Mutating an antibody Fv against an HMA domain

The starting design was an antibody Fv modelled against an HMA domain-containing protein from Desulfovibrionaceae. All structures and outcomes described here were computed, and none was checked in the laboratory.

Target sequence: MKTIEVGGMHCGNCANSVTKTLSAVPGLSNVSVDLAKGLATFEGDAPEDVIKAAIDAIGFVPGAIK

Starting design: VH: QVQLVQSGAEVKKPGSSVKVSCKASGGTGLGVIISWVRQAPGQGLEWMGWINTEAGMTNYAQKFQGRVIITADESSNTAYMELNSLKSEDTAVYYCAKLLPEFIYIRGTLKIEIDEIWGQGTMVTVSS VL: DIVLTQTPLSLPVSLGDQASISCRSSQSLLDSNGNNRLHWYLQKPGQSPKLLIYKASTRVSGVPDRFSGSGSGTDFTLKISRVEAEDLGVYFCSQDYNRSNITFGAGTKLELK

Numbering is sequential along each chain. Binder residues are labelled VH or VL, and unlabelled residues belong to the target.

In CDR-H1, VH Val32 and VH Ile33 rested on Ile58. In CDR-H2, VH Asn52 hydrogen-bonded to Ser17 and the Ile58 backbone, VH Glu54 paired with Lys20, and VH Met57 lay against Cys11 and Phe60. CDR-H3 covered a nonpolar patch including Pro26, Val50 and Ala53. From the light chain, VL Asn33 reached Lys52 and Pro62, while VL Arg37 and VL Arg99 formed salt bridges with Asp56. Each variant was compared with its parent, the best design up to that point.

The VH D115N variant was predicted to associate with the target more readily than the starting design. Neither side chain at this CDR-H3 position made steady contact with the target, although VH Ile112 gained Val50 and VH Phe103 left Ala53. Removing the charge may have helped the loop settle, but the contacts offered no direct explanation. This variant became the parent.

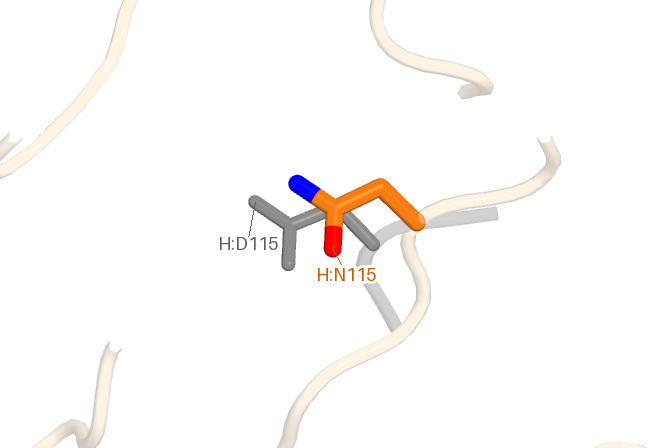
VH D115N, with the old side chain gray and the new one orange; target residues, blue in these close-ups, are too distant to appear here. In every panel, a dashed line is a polar contact in that particular model; only those that persist from model to model count as bonds in the text.

VL R99Y was predicted to underperform the parent by a wide margin. The CDR-L3 arginine had paired with Asp56 while lying against Gly59 and Val61, and with tyrosine the complex could not be modelled reliably. A neutral ring cannot replace a salt bridge, so the lost charge was a likely cause.

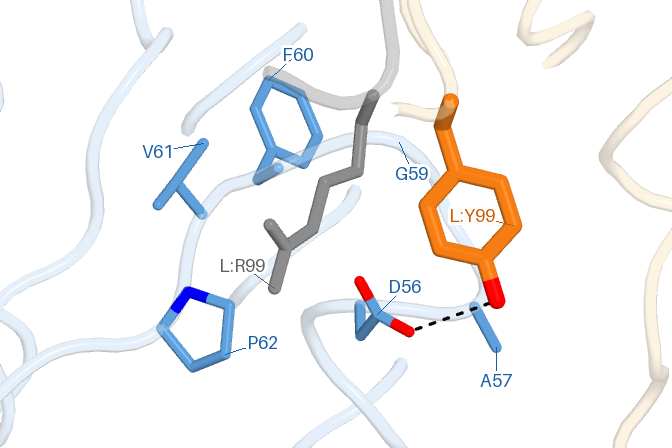
VL R99Y near Asp56, Gly59 and Val61.

Carrying VL N33L, the binder was expected to bind far worse than the parent. The CDR-L1 asparagine had hydrogen-bonded to Lys52 and the Pro62 backbone, whereas leucine merely leaned on Lys52. The side chains are similar in size, which suggested that the polar amide was what mattered.

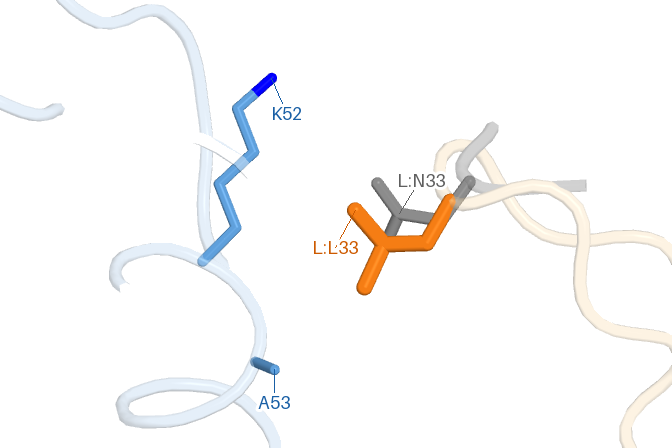
VL N33L beside Lys52 and Ala53, with the old binder overlaid on the new pose.

The VH P101T variant, modelled with the target, seemed a weaker binder. Neither residue at this CDR-H3 position touched the target steadily, though VL Arg99 shifted its contacts from Val61 toward Asp56. Threonine may have loosened the loop without adding any packing in return.

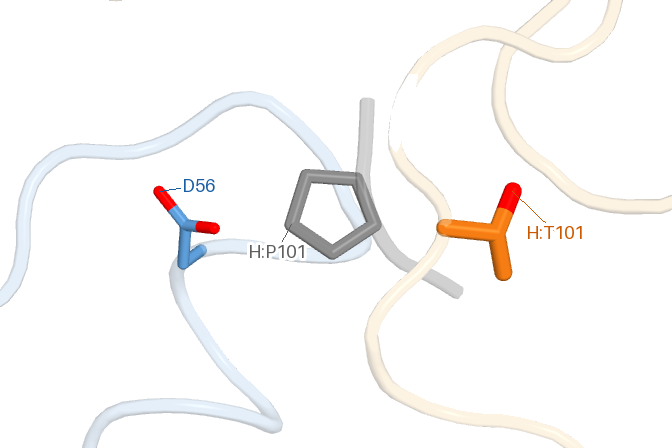
VH P101T near Asp56.

The variant with VH E54Y + VH F103Y + VL K55Y was predicted to associate much less readily than the parent. VH Tyr54 still lay against Ser17 and Lys20, but lacked the glutamate's hydrogen bond and salt bridge. The other positions only grazed Ala57 and Asp56, before and after. The lost charge pair was the most visible suspect, although the mutations were not separated.

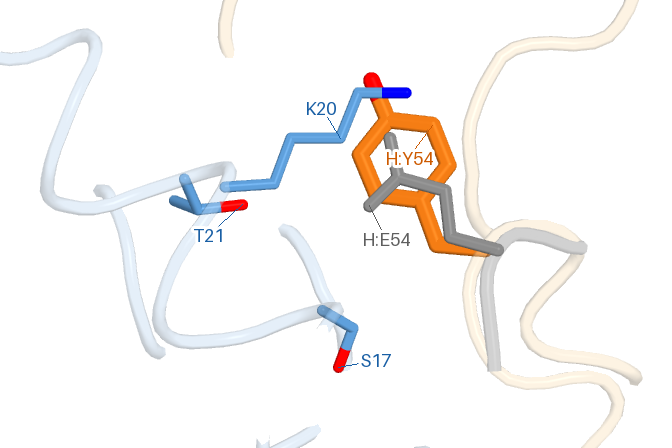
VH E54Y beside Ser17, Lys20 and Thr21.

VH V32L + VH I33R + VH F103G underperformed the parent in the prediction. VH Leu32 stayed on Ile58, and VH Gly103 remained marginal at Ala57. VH Arg33 traded the isoleucine's packing on Ile58 for hydrogen bonds to the Asp56 and Ala57 backbones. The pose shifted, and VH Glu54 lost its bond to Ser17, so the new polar contacts may have come at the expense of the overall fit.

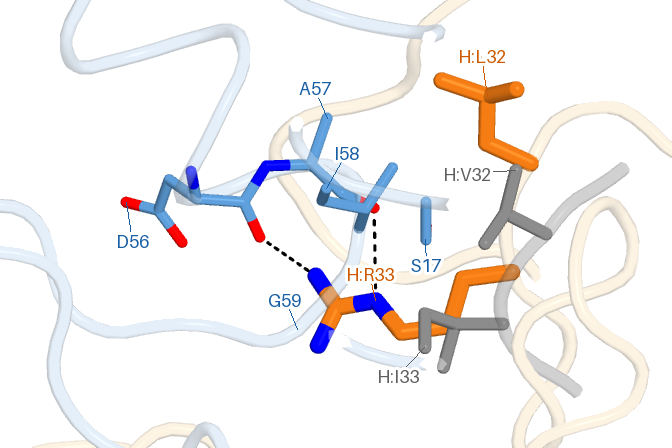
VH I33R and VH V32L near Asp56, Ala57, Ile58 and Gly59.

Carrying VH I33N + VH E54R + VL R37H, the binder was predicted to bind far worse. No dependable pose emerged. The mutations removed a nonpolar partner of Ile58, put a positive charge where glutamate had paired with Lys20, and replaced an arginine at Asp56 with a mostly neutral histidine. Any of these could have contributed.

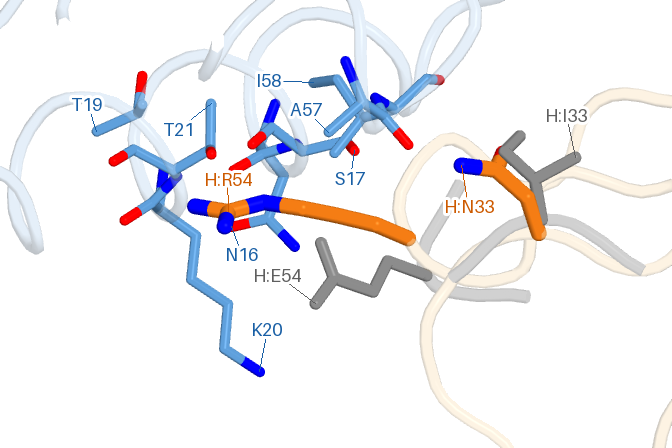
VH E54R and VH I33N near Ser17, Lys20 and Ile58, with the variant overlaid on the earlier design's pose.

With VH V32T + VH L100P + VL N33D, the modelled binder seemed much weaker. Its placement on the target was uncertain. Threonine made a partner of Ile58 more polar, and proline may have distorted CDR-H3 where leucine had brushed Asp56 and Gly59. Aspartate might suit Lys52, but unlike asparagine it cannot donate a hydrogen bond to a backbone carbonyl such as that of Pro62.

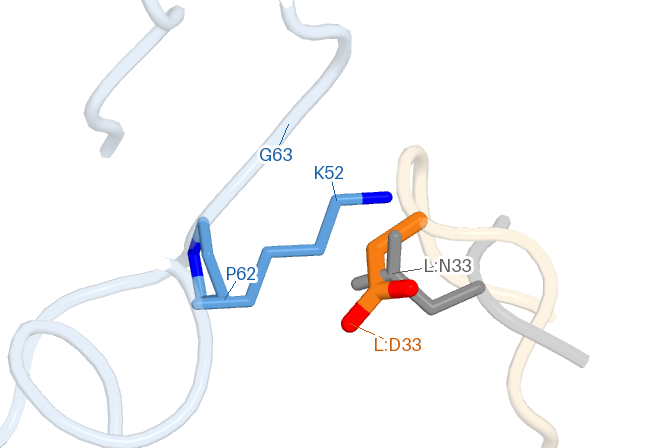
VL N33D beside Lys52 and Pro62.

The VL Y54K variant was expected to associate far less readily than the parent. This framework position had no steady target contact with either side chain, yet VH Leu110 and VH Ile112 both lost Val50, and VH Ile33 lost Gly59. The tyrosine may have supported CDR-H3, a reminder that a residue can matter without touching the target.

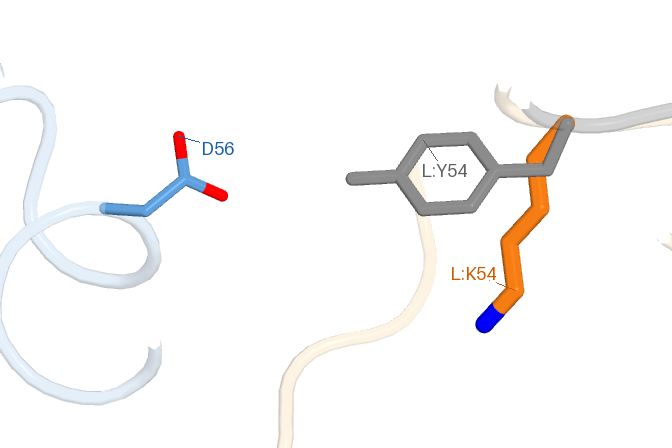
VL Y54K near Asp56.

VH M57N + VL N33Y was predicted to fall well short of the parent. VH Asn57 touched Cys14 but gave up the methionine's packing on Cys11 and Phe60. VL Tyr33 lay against Lys52 and Pro62 without hydrogen-bonding to either, echoing the earlier leucine. Each site probably received the less suitable chemistry, polar at a nonpolar patch and bulky at a hydrogen-bonding site.

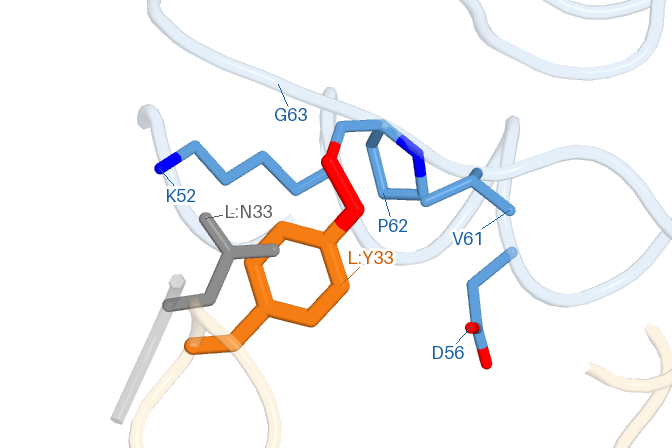
VL N33Y near Lys52, Val61 and Pro62.

Carrying VH F103S, the binder was predicted to bind about as well as the parent. The CDR-H3 phenylalanine had only skimmed Ala57 in this parent, and serine made no lasting contact, so there was apparently little to lose. The mutation was not kept.

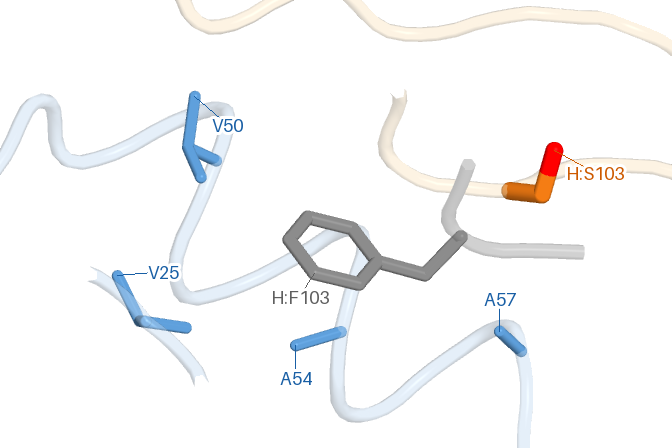
VH F103S near Val25, Val50, Ala54 and Ala57.

The VH E54D + VH I104V variant seemed a stronger binder in the model. The shorter VH Asp54 lost the hydrogen bond to Ser17 but kept the salt bridge with Lys20. Position 104 of VH stayed clear of the target, while VH Leu99 and VH Pro101 gained Ala57 and VH Phe103 gained Val25. CDR-H3 may have seated better, though neither mutation could be credited alone. Both passed into the new parent.

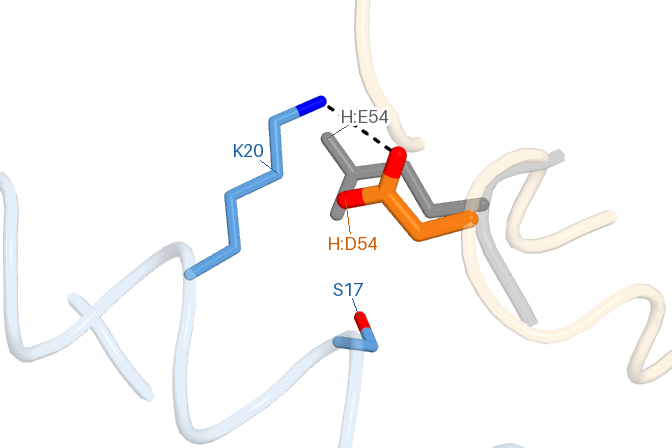
VH E54D beside Ser17 and Lys20.

The VH W50L + VH D54Y + VH F103N variant was predicted to associate much less readily than this parent. VH Leu50 lost the tryptophan's contact with Gly59, and VH Tyr54 lost the pairing with Lys20. VH Phe103 had by now nestled among Ala24, Val25, Pro26, Val50 and Ala54, whereas asparagine hydrogen-bonded to Asp56 in a shifted pose. That bonding apparently could not offset the combined losses.

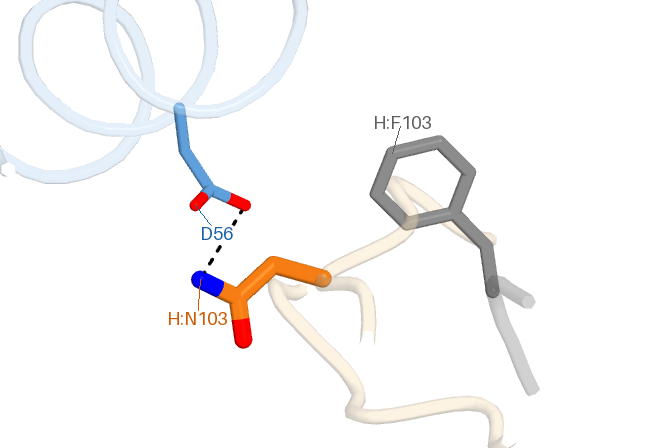
VH F103N beside Asp56, with the old binder overlaid on the new pose.

VH V32P + VH P101F roughly matched the parent in predicted binding. VH Pro32 kept the contact with Ile58, and VH Phe101 reached Ile58 as well as Ala57. VL Arg99 gained a hydrogen bond to the Phe60 backbone but left Gly59, and VH Ala55 left Asn13. Gains and losses may have cancelled, and the parent was retained.

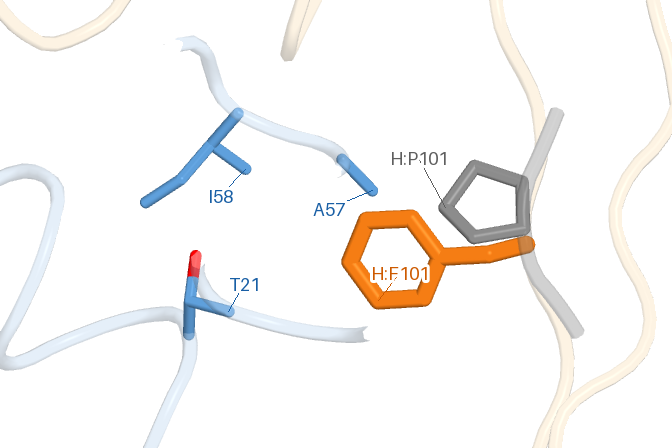
VH P101F near Thr21, Ala57 and Ile58, in the variant that also carried VH V32P.

Carrying VH D54A + VL R37K + VL K55I, the binder was expected to bind far worse. The model gave it no trustworthy position on the target. In the parent, VH Asp54 paired with Lys20, and both VL Arg37 and VL Lys55 paired with Asp56. Alanine and isoleucine removed charges, while lysine kept one with less reach, so weaker charge pairing was a plausible cause.

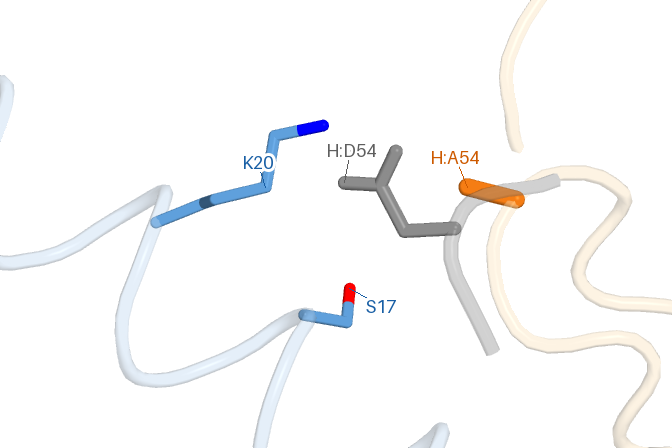
VH D54A beside Ser17 and Lys20.

The VH V32A + VH I34V + VH P101F variant, once modelled, seemed a stronger binder. VH Ala32 drew back from Ile58, VH Val34 remained out of contact like the isoleucine before it, and VH Phe101 packed against Thr21, Ala57 and Ile58. The same phenylalanine had brought no net gain alongside VH Pro32, so its neighbours evidently mattered. The smaller CDR-H1 residues may have made room for the ring. All these mutations were carried into the new parent.

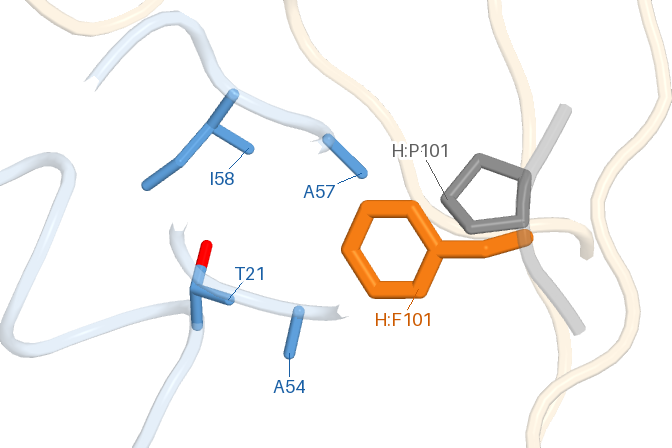
VH P101F near Thr21, Ala54, Ala57 and Ile58, in the variant that also carried VH V32A + VH I34V.

The VH N52S + VH A55Y + VH L110Y variant was predicted to associate less readily than the parent. VH Tyr55 spread from Cys14 over Asn13, Ser17 and Phe60 and bonded to the Ile58 backbone. However, VH Ser52 lost the asparagine's hydrogen bonds to Ser17 and Ile58, and VH Tyr110 kept Pro26 but lost Pro47 and Val50. The broader contact at one site apparently did not repay the losses elsewhere.

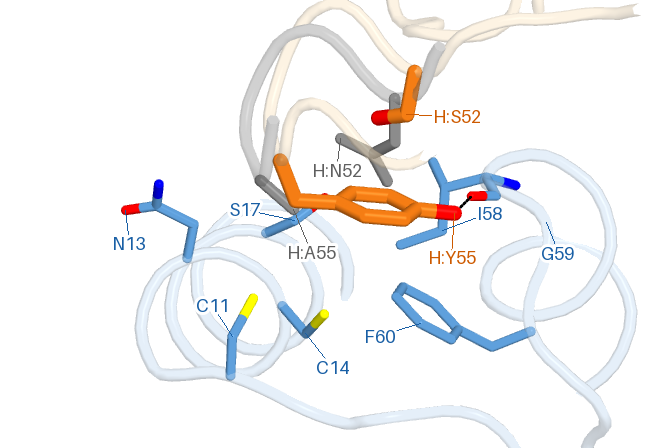
VH A55Y and VH N52S near Asn13, Cys14, Ser17, Ile58 and Phe60.

VH A55F + VH L99R + VH F101D was predicted to underperform the parent greatly. VH Phe55 covered much more surface around Cys14, and VH Arg99 added a salt bridge to Asp56 while staying on Ala57. VH Asp101, though, lost the ring's packing on Thr21 and Ile58 and scarcely met Ala53 and Ala57. A charge at this largely nonpolar spot may have been costly, but it was not tested alone.

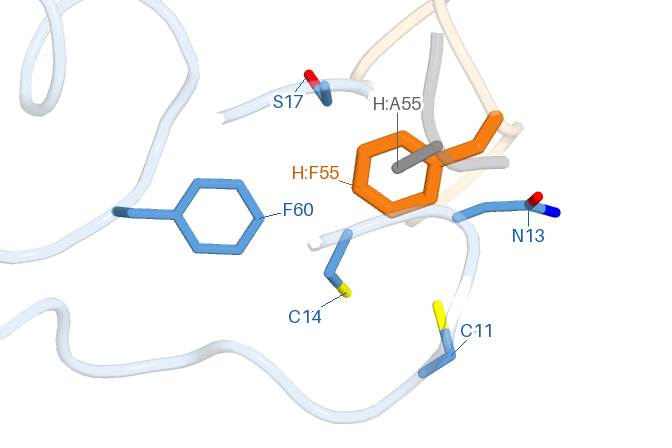
VH A55F near Cys11, Asn13, Cys14, Ser17 and Phe60.

The best design overall carried V32A + I34V + E54D + P101F + I104V + D115N, all in VH. It was predicted to bind far better than the starting design, and its interface was modelled with confidence.

Final design: VH: QVQLVQSGAEVKKPGSSVKVSCKASGGTGLGAIVSWVRQAPGQGLEWMGWINTDAGMTNYAQKFQGRVIITADESSNTAYMELNSLKSEDTAVYYCAKLLFEFVYIRGTLKIEINEIWGQGTMVTVSS VL: DIVLTQTPLSLPVSLGDQASISCRSSQSLLDSNGNNRLHWYLQKPGQSPKLLIYKASTRVSGVPDRFSGSGSGTDFTLKISRVEAEDLGVYFCSQDYNRSNITFGAGTKLELK

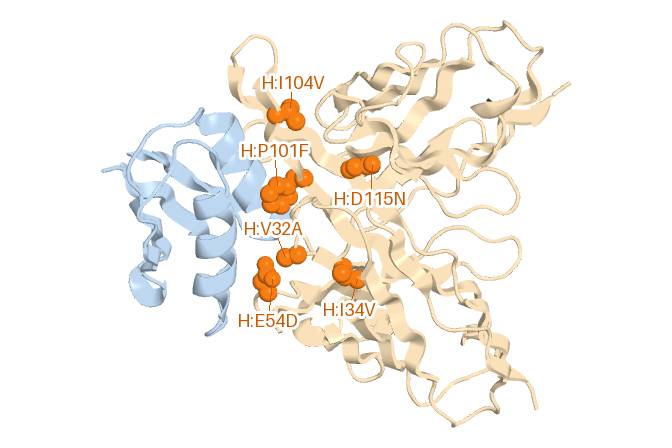
The whole final complex, with the target pale blue, the binder pale orange and the side chains that differ from the start shown as orange spheres.

For this target, the predictions favored positive side chains around Asp56, supplied by VL Arg37, VL Lys55 and VL Arg99, and an acidic one facing Lys20, here VH Asp54. They also favored small amides for hydrogen bonding: VL Asn33 at Lys52 and the Pro62 backbone, and VH Asn52 at Ser17 and the Ile58 backbone. Of these, VL Arg99 and VL Asn33 had the clearest support, from single mutations.

The remaining surface suited nonpolar side chains. VH Ile33, VH Trp50, VH Leu99 and VH Phe101 covered Ala57 to Gly59, with the phenylalanine favored alongside VH Ala32 and VH Val34. VH Met57 lay on Cys11 and Phe60, while VH Phe103, VH Leu110 and VH Ile112 covered the patch around Pro26, Val50 and Ala54, although VH Phe103 had been dispensable in an earlier parent. Away from the target, the models favored keeping VL Tyr54 and neutralizing VH position 115. They argued against removing the charge pairs, replacing the amides with bulky or nonpolar groups, putting charges on the nonpolar surface, and giving up established contacts for a larger footprint elsewhere.